# Editing an antibody Fv against a bacterial dinitrogenase iron-molybdenum cofactor biosynthesis domain-containing protein

The starting design was an antibody Fv that sat across helices, strands and loops of its target, a bacterial dinitrogenase iron-molybdenum cofactor biosynthesis domain-containing protein. All structures and binding outcomes described here came from computation rather than measurement. Residues were numbered sequentially along each chain, not by an antibody scheme.

Target: MKIGLLCDALGYKLMGAENAGHVKIYTIEDGALHEEEVKRIGDTGKLDVLIGKTMSESVVNSVDADIYLLSGADWVIKALEGYVMGTENMKKYRR

Starting design: VH: QVQLQESGPGLVAPSQSLSITCTVSGFPLTIYIVNWVRQPPGKGLEWLGMIKLSGSANYNSALKSRLSISKDNSKSQVFLKMNSLHTDDTARYYCARLHEPDFAYWGQGTTVTVSS VL: DIVLTQSPASLSASVGETVTITCRASGNVSDYLAWYQQKQGKSPQLLVYYASSLADGVPSRFSGSGSGTQYSLKINSLQPDDFGSYYCQHLGNPITFGGGTKLEIK

The two are predicted to dock like this:
């Protein structure tokens, strides 16, 4: 399973679609986070989940993924923790 | 409560190996990267490396040939090993969680003296 | 790797004075520049993150500023508890630290 988070070039700041140039990608295998990488939007390959502060039609249409919004977190790692641990109230984006 | 605690040998002879354990609580090692940082007496902070989520590590390039960092997620422990010790390796050794910009969590550090 | 150059290396000041410590990066750090305070025998404590944001519990007399390759920490109205060492840090790959600034009472 691959979880992407809209981010800046270093992969720390969680961003909205209007400002994000990159995606931080975490790979889960055997129930554990296996690896992490930062790629440009458009170079991510298949994602199962995408998380951002906001979305745009172009980003939503570019992925076949479950999409969640989290406007209250400033940092990628906090959004990831919230998703994985179920400790954040994330809004699912309706297509 | 996020906590990190280092445990090390205190005194080690030159040419031997250093082993330090960082025990963490309040967060899972499956999500958070842990760093190793040292500080020689009266000197600045030097990043040694980090243990990634996958269990592979990144190292300070100047020290890479002598360093090994590993972890055991189920025991909440991160391990630092340094080979071929010199007296210049005398320092206070810290483990730290640093990869969310708005917080930094440091252990109290453990002093290692490399002396005959 | 980003090299951080702090200045001054040491600084003497009196209680009530305002001081500024600078950190110059060898390349653009995109505001991923933090400031730490370290007391003798203690672990580093985060003061400022993301160039200008105060960490929780840090008094407002501390402030960070700068962008790109040039950053500063300002301490207004120095208190006795502010004397110690200060480090800048880039949250990059690898993490790097400045050489430190020792702030001493005059």
């Amino acid at each position: 399973m691959k979880i992407g988070l809209l981010c800046d070039a270093l992969g720390y700041k969680l961003m909205g679609a209007e400002n994000a140039g990159h995606v931080k990608i975490y790979t889960i295998e055997d129930g554990a986070l296996h690896e992490e990488e930062v790629k440009r939007i458009g170079d991510t390959g298949k994602l199962d989940v995408l998380i951002g502060k906001t979305m745009s039609e172009s980003v939503v249409n570019s992925v076949d993924a479950d999409i969640y919004l989290l406007s209250g977190a400033d940092w990628v790692i906090k959004a990831l923790e919230g998703y994985v641990m179920g400790t954040e109230n994330m809004k699912k984006y309706r297509r | 409560q996020v906590q990190l605690q280092e445990s090390g040998p205190g005194l080690v002879a030159p040419s031997q190996s250093l082993s330090i354990t960082c025990t963490v609580s309040g967060f899972p090692l499956t999500i958070y990267i842990v760093n190793w940082v040292r500080q020689p007496p009266g000197k600045g902070l030097e990043w040694l490396g980090m243990i990634k989520l996958s269990g592979s590590a990144n190292y300070n390039s100047a020290l890479k040939s002598r360093l090994s960092i590993s972890k055991d997620n189920s025991k909440s422990q991160v391990f630092l090993k340094m080979n071929s010790l010199h007296t210049d390796d005398t320092a206070r050794y810290y483990c730290a969680r640093l990869h969310e910009p708005d917080f930094a969590y440091w252990g109290q550090g453990t002093t290692v003296t490399v002396s005959s | 790797d980003i090299v951080l150059t702090q200045s001054p290396a040491s600084l003497s000041a009196s209680v009530g004075e305002t001081v500024t410590i600078t950190c110059r990066a060898s390349g653009n750090v995109s505001d991923y520049l933090a400031w730490y305070q370290q007391k003798q025998g203690k672990s580093p404590q985060l003061l400022v993150y993301y160039a200008s944001s105060l960490a929780d519990g840090v008094p407002s007399r501390f402030s960070g500023s700068g962008s790109g390759t040039q950053y500063s920490l300002k301490i207004n109205s120095l208190q006795p508890d502010d004397f110690g060492s200060y480090y800048c840090q880039h949250l990059g790959n690898p993490i790097t630290f400045g050489g430190g600034t020792k702030l001493e009472i005059k």

In CDR-H1, heavy-chain I31 lay against target L33, V84 and M85, while heavy-chain Y32 contacted target I77 and hydrogen-bonded to E81. CDR-H2 met the target's strands at Y26, L33 and H34. CDR-H3 and the light chain gathered around target Y12 and W75, and heavy-chain E100 formed a salt bridge with target K78. Each mutant was made from, and compared with, the best design up to that point, called the template.

## 1. Light-chain N93Y

Light-chain N93Y, in CDR-L3, was predicted to be harmless. The asparagine had made no persistent target contact, whereas the tyrosine rested against target Y12 and hydrogen-bonded to it. These additions brought no clear benefit, perhaps because Y12 already had several partners. The edit was not kept.

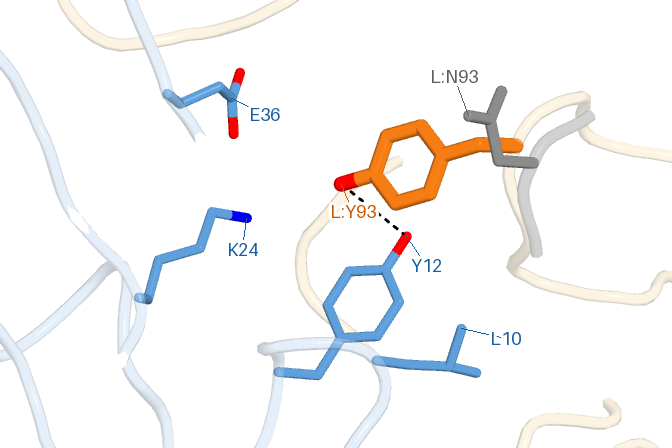
Light-chain N93Y with target L10, Y12, K24 and E36; close-ups show the old side chain in gray, the new one in orange and target residues in blue. Here and below, any dashes link polar atoms that lie close in one sampled model; the discussion ignores those that don't recur across predictions.

## 2. Light-chain L91G

With light-chain L91G, also in CDR-L3, the modelled interface deteriorated. Leucine had lain against target Y12, but glycine offered it only a backbone hydrogen bond. Heavy-chain P101 also lost Y12, although heavy-chain L53 gained target E36. The hydrogen bond probably could not replace the nonpolar cover around the ring, and leucine stayed.

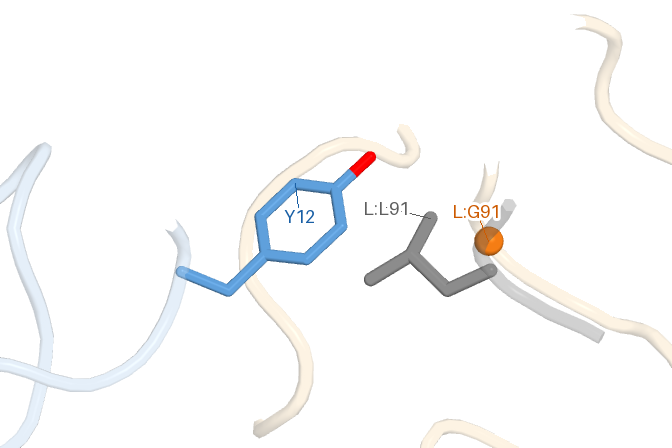
Light-chain L91G beside target Y12.

## 3. Heavy-chain P101G

The mutant carrying heavy-chain P101G was predicted to bind worse. This CDR-H3 proline had contacted target Y12 and W75, while glycine only grazed W75. The Fv shifted, gaining contacts with target I77 and E36 but separating heavy-chain I31 from target V84 and heavy-chain Y32 from target I77. Proline likely supplied both loop rigidity and a surface for the aromatic rings, and it was retained.

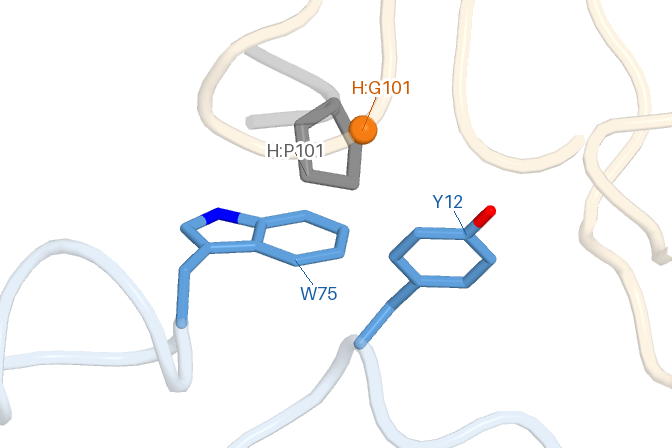
Heavy-chain P101G with target Y12 and W75.

## 4. Heavy-chain F103K

Heavy-chain F103K, in CDR-H3, was predicted to be helpful. Phenylalanine had only brushed target K78, and lysine made no lasting target contact, but heavy-chain E100 now settled against target I77. The effect may have come indirectly through loop shape, as the lysine's own contacts did not explain it. This mutant became the template.

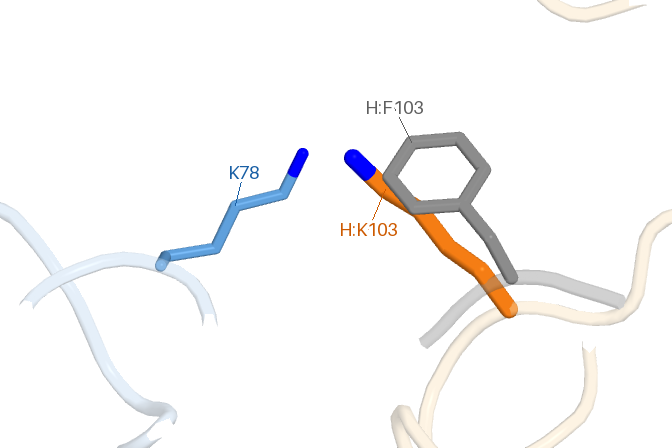
Heavy-chain F103K near target K78.

## 5. Heavy-chain I31R

The modelled interface deteriorated sharply with heavy-chain I31R. In the template, this CDR-H1 isoleucine lay against V84 and M85 of the target helix. Arginine contacted target L33 and M85 but not V84, and heavy-chain D102 lost its packing against target W75. A charged group was probably a poor match for this largely hydrophobic patch, and the edit was dropped.

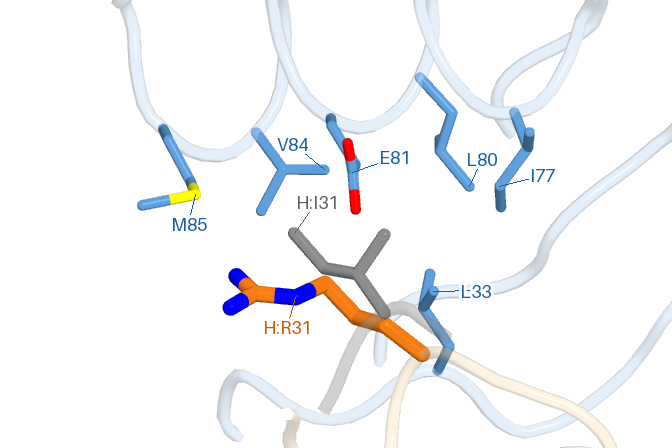
Heavy-chain I31R with target L33, I77, L80, E81, V84 and M85.

## 6. Heavy-chain I31F

With heavy-chain I31F, the modelled interface improved. Phenylalanine kept the isoleucine's contacts with target V84 and M85 and extended to L33, I77, L80 and E81, suggesting that the nonpolar ring filled the space between helix and strand more fully. Heavy-chain S54 gained a backbone-to-backbone hydrogen bond with target H34, although heavy-chain E100 came near the similarly charged target E81. The edit joined F103K in the template.

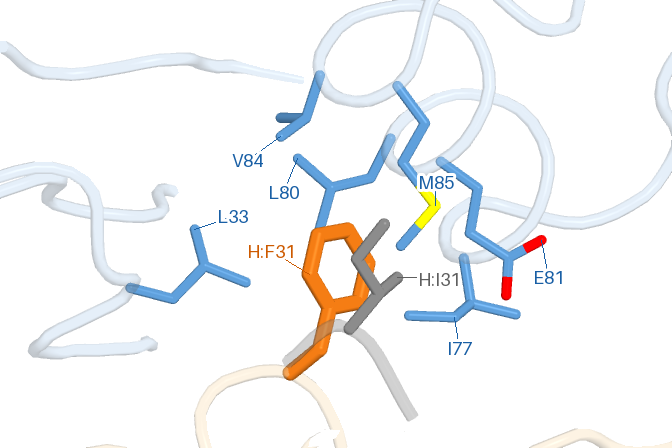
Heavy-chain I31F with target L33, I77, L80, E81, V84 and M85.

## 7. Heavy-chain H99N

Heavy-chain H99N, in CDR-H3, left predicted binding about the same. Histidine had hydrogen-bonded to target Y12, which the shorter asparagine scarcely reached. That bond therefore seemed dispensable, and the template was unchanged.

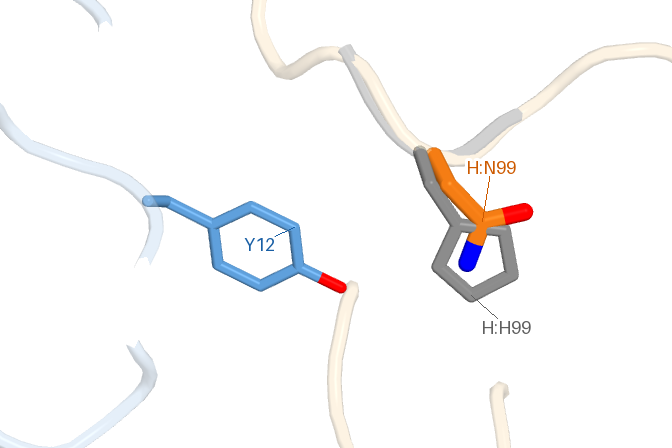
Heavy-chain H99N beside target Y12.

## 8. Heavy-chain F31Q and Y32P, light-chain Y50V

Together, heavy-chain F31Q and Y32P and light-chain Y50V were predicted to be harmful. Glutamine contacted target L33 and hydrogen-bonded to its backbone, but gave up the phenylalanine's helix contacts. Proline lost the tyrosine's contact with target I77 and hydrogen bond to E81. In CDR-L2, valine still met target W75.

Heavy-chain P28 and L29 picked up target E81, while hydrogen bonds to target Y12 and the K13 backbone disappeared. Reduced CDR-H1 coverage of the helix was a plausible cause, though no single edit could be blamed. None was kept.

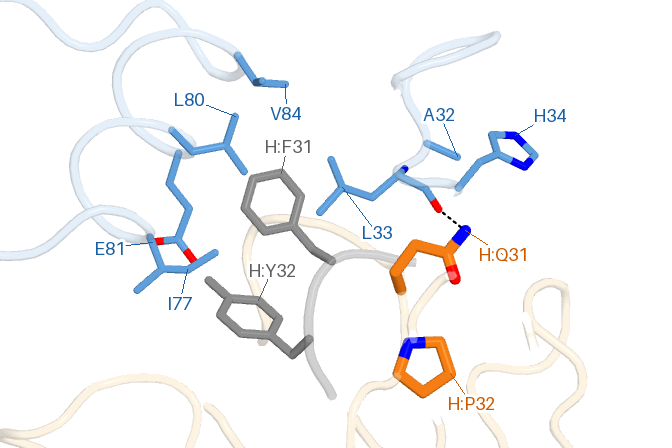
Heavy-chain F31Q and Y32P with target A32, L33, H34, I77, L80, E81 and V84.

## 9. Heavy-chain F31I, I33D and H99N

The mutant combining heavy-chain F31I, I33D and H99N was predicted to bind better. The restored isoleucine covered less than phenylalanine, contacting target E81, V84 and M85. At position 33 of CDR-H1, a faint contact with target E36 gave way to an aspartate near target E35, a normally unfavorable pairing. Asparagine lay against target I77 in place of the histidine's bond to Y12.

Heavy-chain Y32 gained a hydrogen bond to target K78 and packing against E81, and heavy-chain E100 was no longer close to target E81, although the backbone bond to target H34 was lost. A better fit along the helix may have outweighed the costs. H99N alone had been neutral, and no individual edit could be credited. All three entered the template.

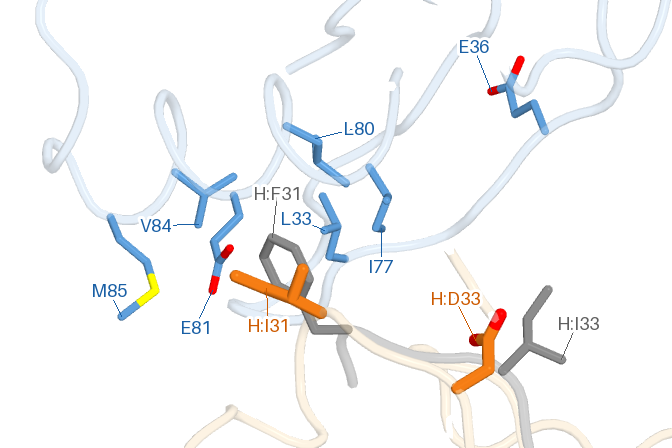
Heavy-chain F31I and I33D with target L33, E36, I77, L80, E81, V84 and M85.

## 10. Light-chain Y32W

Light-chain Y32W, in CDR-L1, made little difference to the modelled interface. Like tyrosine, tryptophan hydrogen-bonded to target D8 and lay against D8, L10 and Y12, and it also reached K13 and W75. The wider coverage brought no evident advantage, so tyrosine stayed.

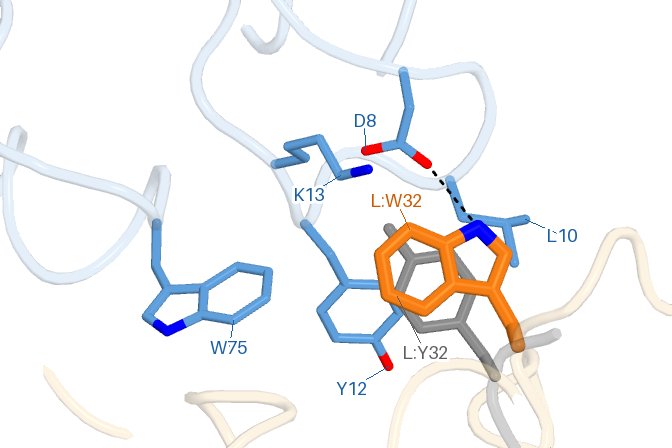
Light-chain Y32W with target D8, L10, Y12, K13 and W75.

## 11. Light-chain S30A

Light-chain S30A was predicted to be harmless. This CDR-L1 serine had only skimmed target L10, and alanine made no stable contact, while heavy-chain L53 gained target E35. The hydroxyl apparently contributed little, and the edit was not adopted.

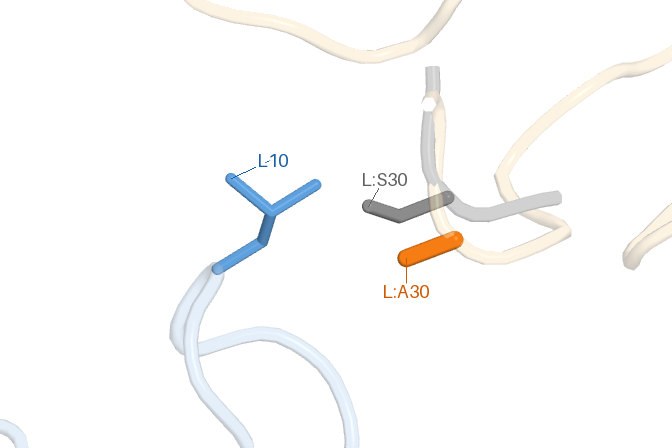
Light-chain S30A near target L10.

## 12. Heavy-chain T30I, I31Y and Y32H

With heavy-chain T30I, I31Y and Y32H, the mutant was predicted to bind much worse. Position 30 remained marginal to the interface. Tyrosine at 31 kept target V84 and M85 and exchanged E81 for L33. Histidine at 32 preserved the hydrogen bond to target E81, but lost the bond to K78 and the packing against I77 and E81. Heavy-chain N99 also left target I77, and heavy-chain D33 now neighbored target E36 rather than E35.

Uncovering target I77 or placing a hydroxyl in the hydrophobic patch could have been costly, but the effects could not be separated. The template was retained.

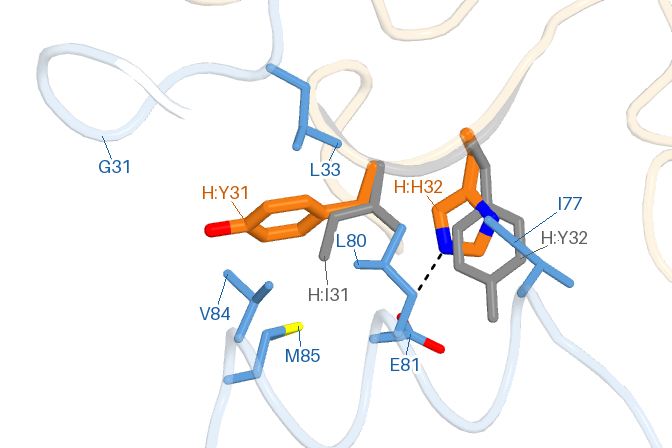
Heavy-chain I31Y and Y32H with target G31, L33, I77, L80, E81, V84 and M85.

## 13. Light-chain Y32I

Predicted binding held roughly steady with light-chain Y32I. Isoleucine kept the tyrosine's contacts with target L10 and Y12 but lost D8. Light-chain Y50 formed a hydrogen bond to target D8 and contacted W75, which may have compensated. The edit was not carried forward.

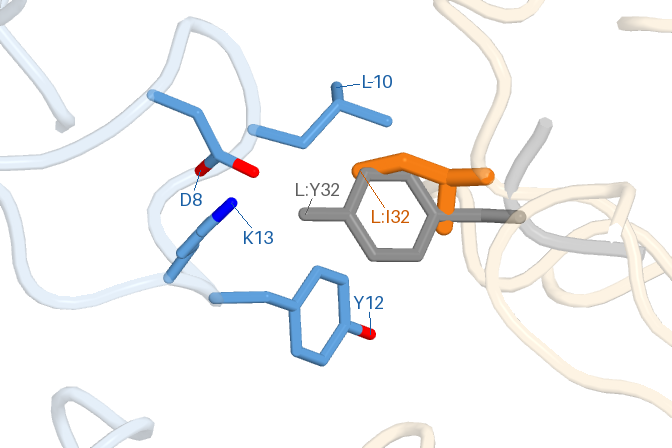
Light-chain Y32I with target D8, L10, Y12 and K13.

## 14. Light-chain S30G

Light-chain S30G was predicted to neither help nor harm. Glycine lost the serine's slight contact with target L10, and heavy-chain L53 again gained target E35. As with alanine, the result suggested that this peripheral side chain mattered little, and serine stayed.

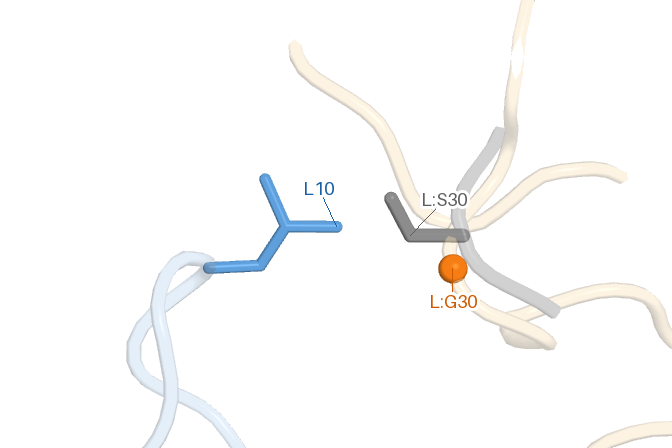
Light-chain S30G near target L10.

## 15. Light-chain Y32H

The modelled interface neither improved nor deteriorated appreciably with light-chain Y32H. Histidine kept the hydrogen bond to target D8 and contact with L10, but no longer lay against D8 or Y12. Light-chain L91 lost a backbone hydrogen bond to target Y12, and heavy-chain I31 lost target V84. A new salt bridge between heavy-chain K52 and target E35 may have offset these losses. The template stood.

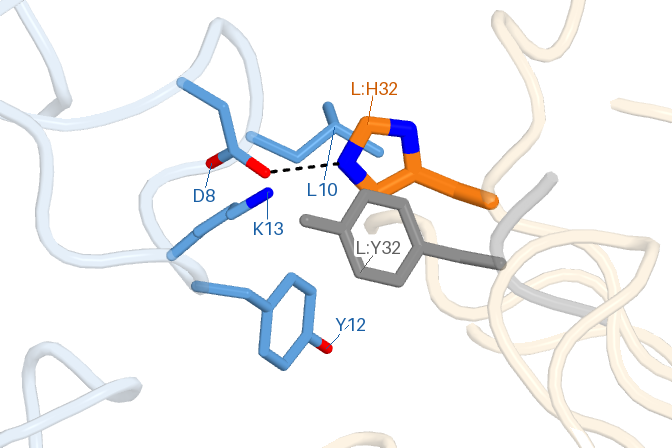
Light-chain Y32H with target D8, L10, Y12 and K13.

## The final design and what the target favored

The best design was mutant 9, which differed from the start by heavy-chain I33D, H99N and F103K. It was predicted to bind far better than the starting design, and its interface was modelled with confidence.

Final design: VH: QVQLQESGPGLVAPSQSLSITCTVSGFPLTIYDVNWVRQPPGKGLEWLGMIKLSGSANYNSALKSRLSISKDNSKSQVFLKMNSLHTDDTARYYCARLNEPDKAYWGQGTTVTVSS VL: DIVLTQSPASLSASVGETVTITCRASGNVSDYLAWYQQKQGKSPQLLVYYASSLADGVPSRFSGSGSGTQYSLKINSLQPDDFGSYYCQHLGNPITFGGGTKLEIK

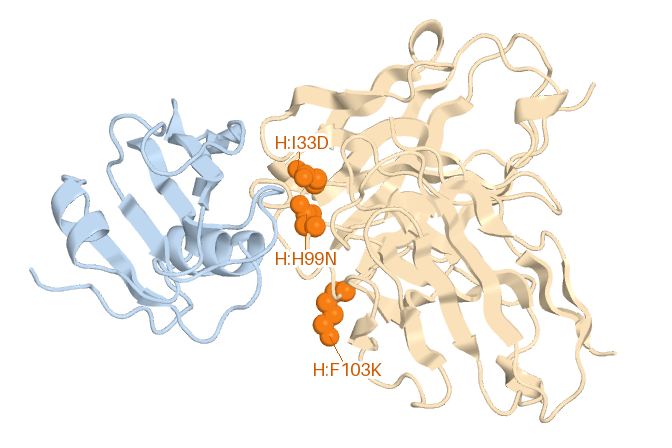
The whole final complex, with the target in pale blue, the binder in pale orange and side chains that differ from the start as orange spheres.

The predictions favored an interface built on two regions. At the target helix from I77 to M85, they favored a nonpolar heavy-chain residue 31, either isoleucine or phenylalanine. Beside it, heavy-chain Y32 covered target I77 and hydrogen-bonded to K78 and E81, although it was never edited alone. Around target Y12 and W75, they favored the nonpolar surfaces of heavy-chain P101 and light-chain L91. Lysine was preferred to phenylalanine at heavy-chain 103, apparently for indirect reasons.

Light-chain positions 30, 32 and 93 tolerated every substitution tried, and extra contacts there brought no predicted gain. The changes the predictions argued against were arginine at heavy-chain 31, combined edits that pulled CDR-H1 off the target helix, and glycine at heavy-chain 101 or light-chain 91.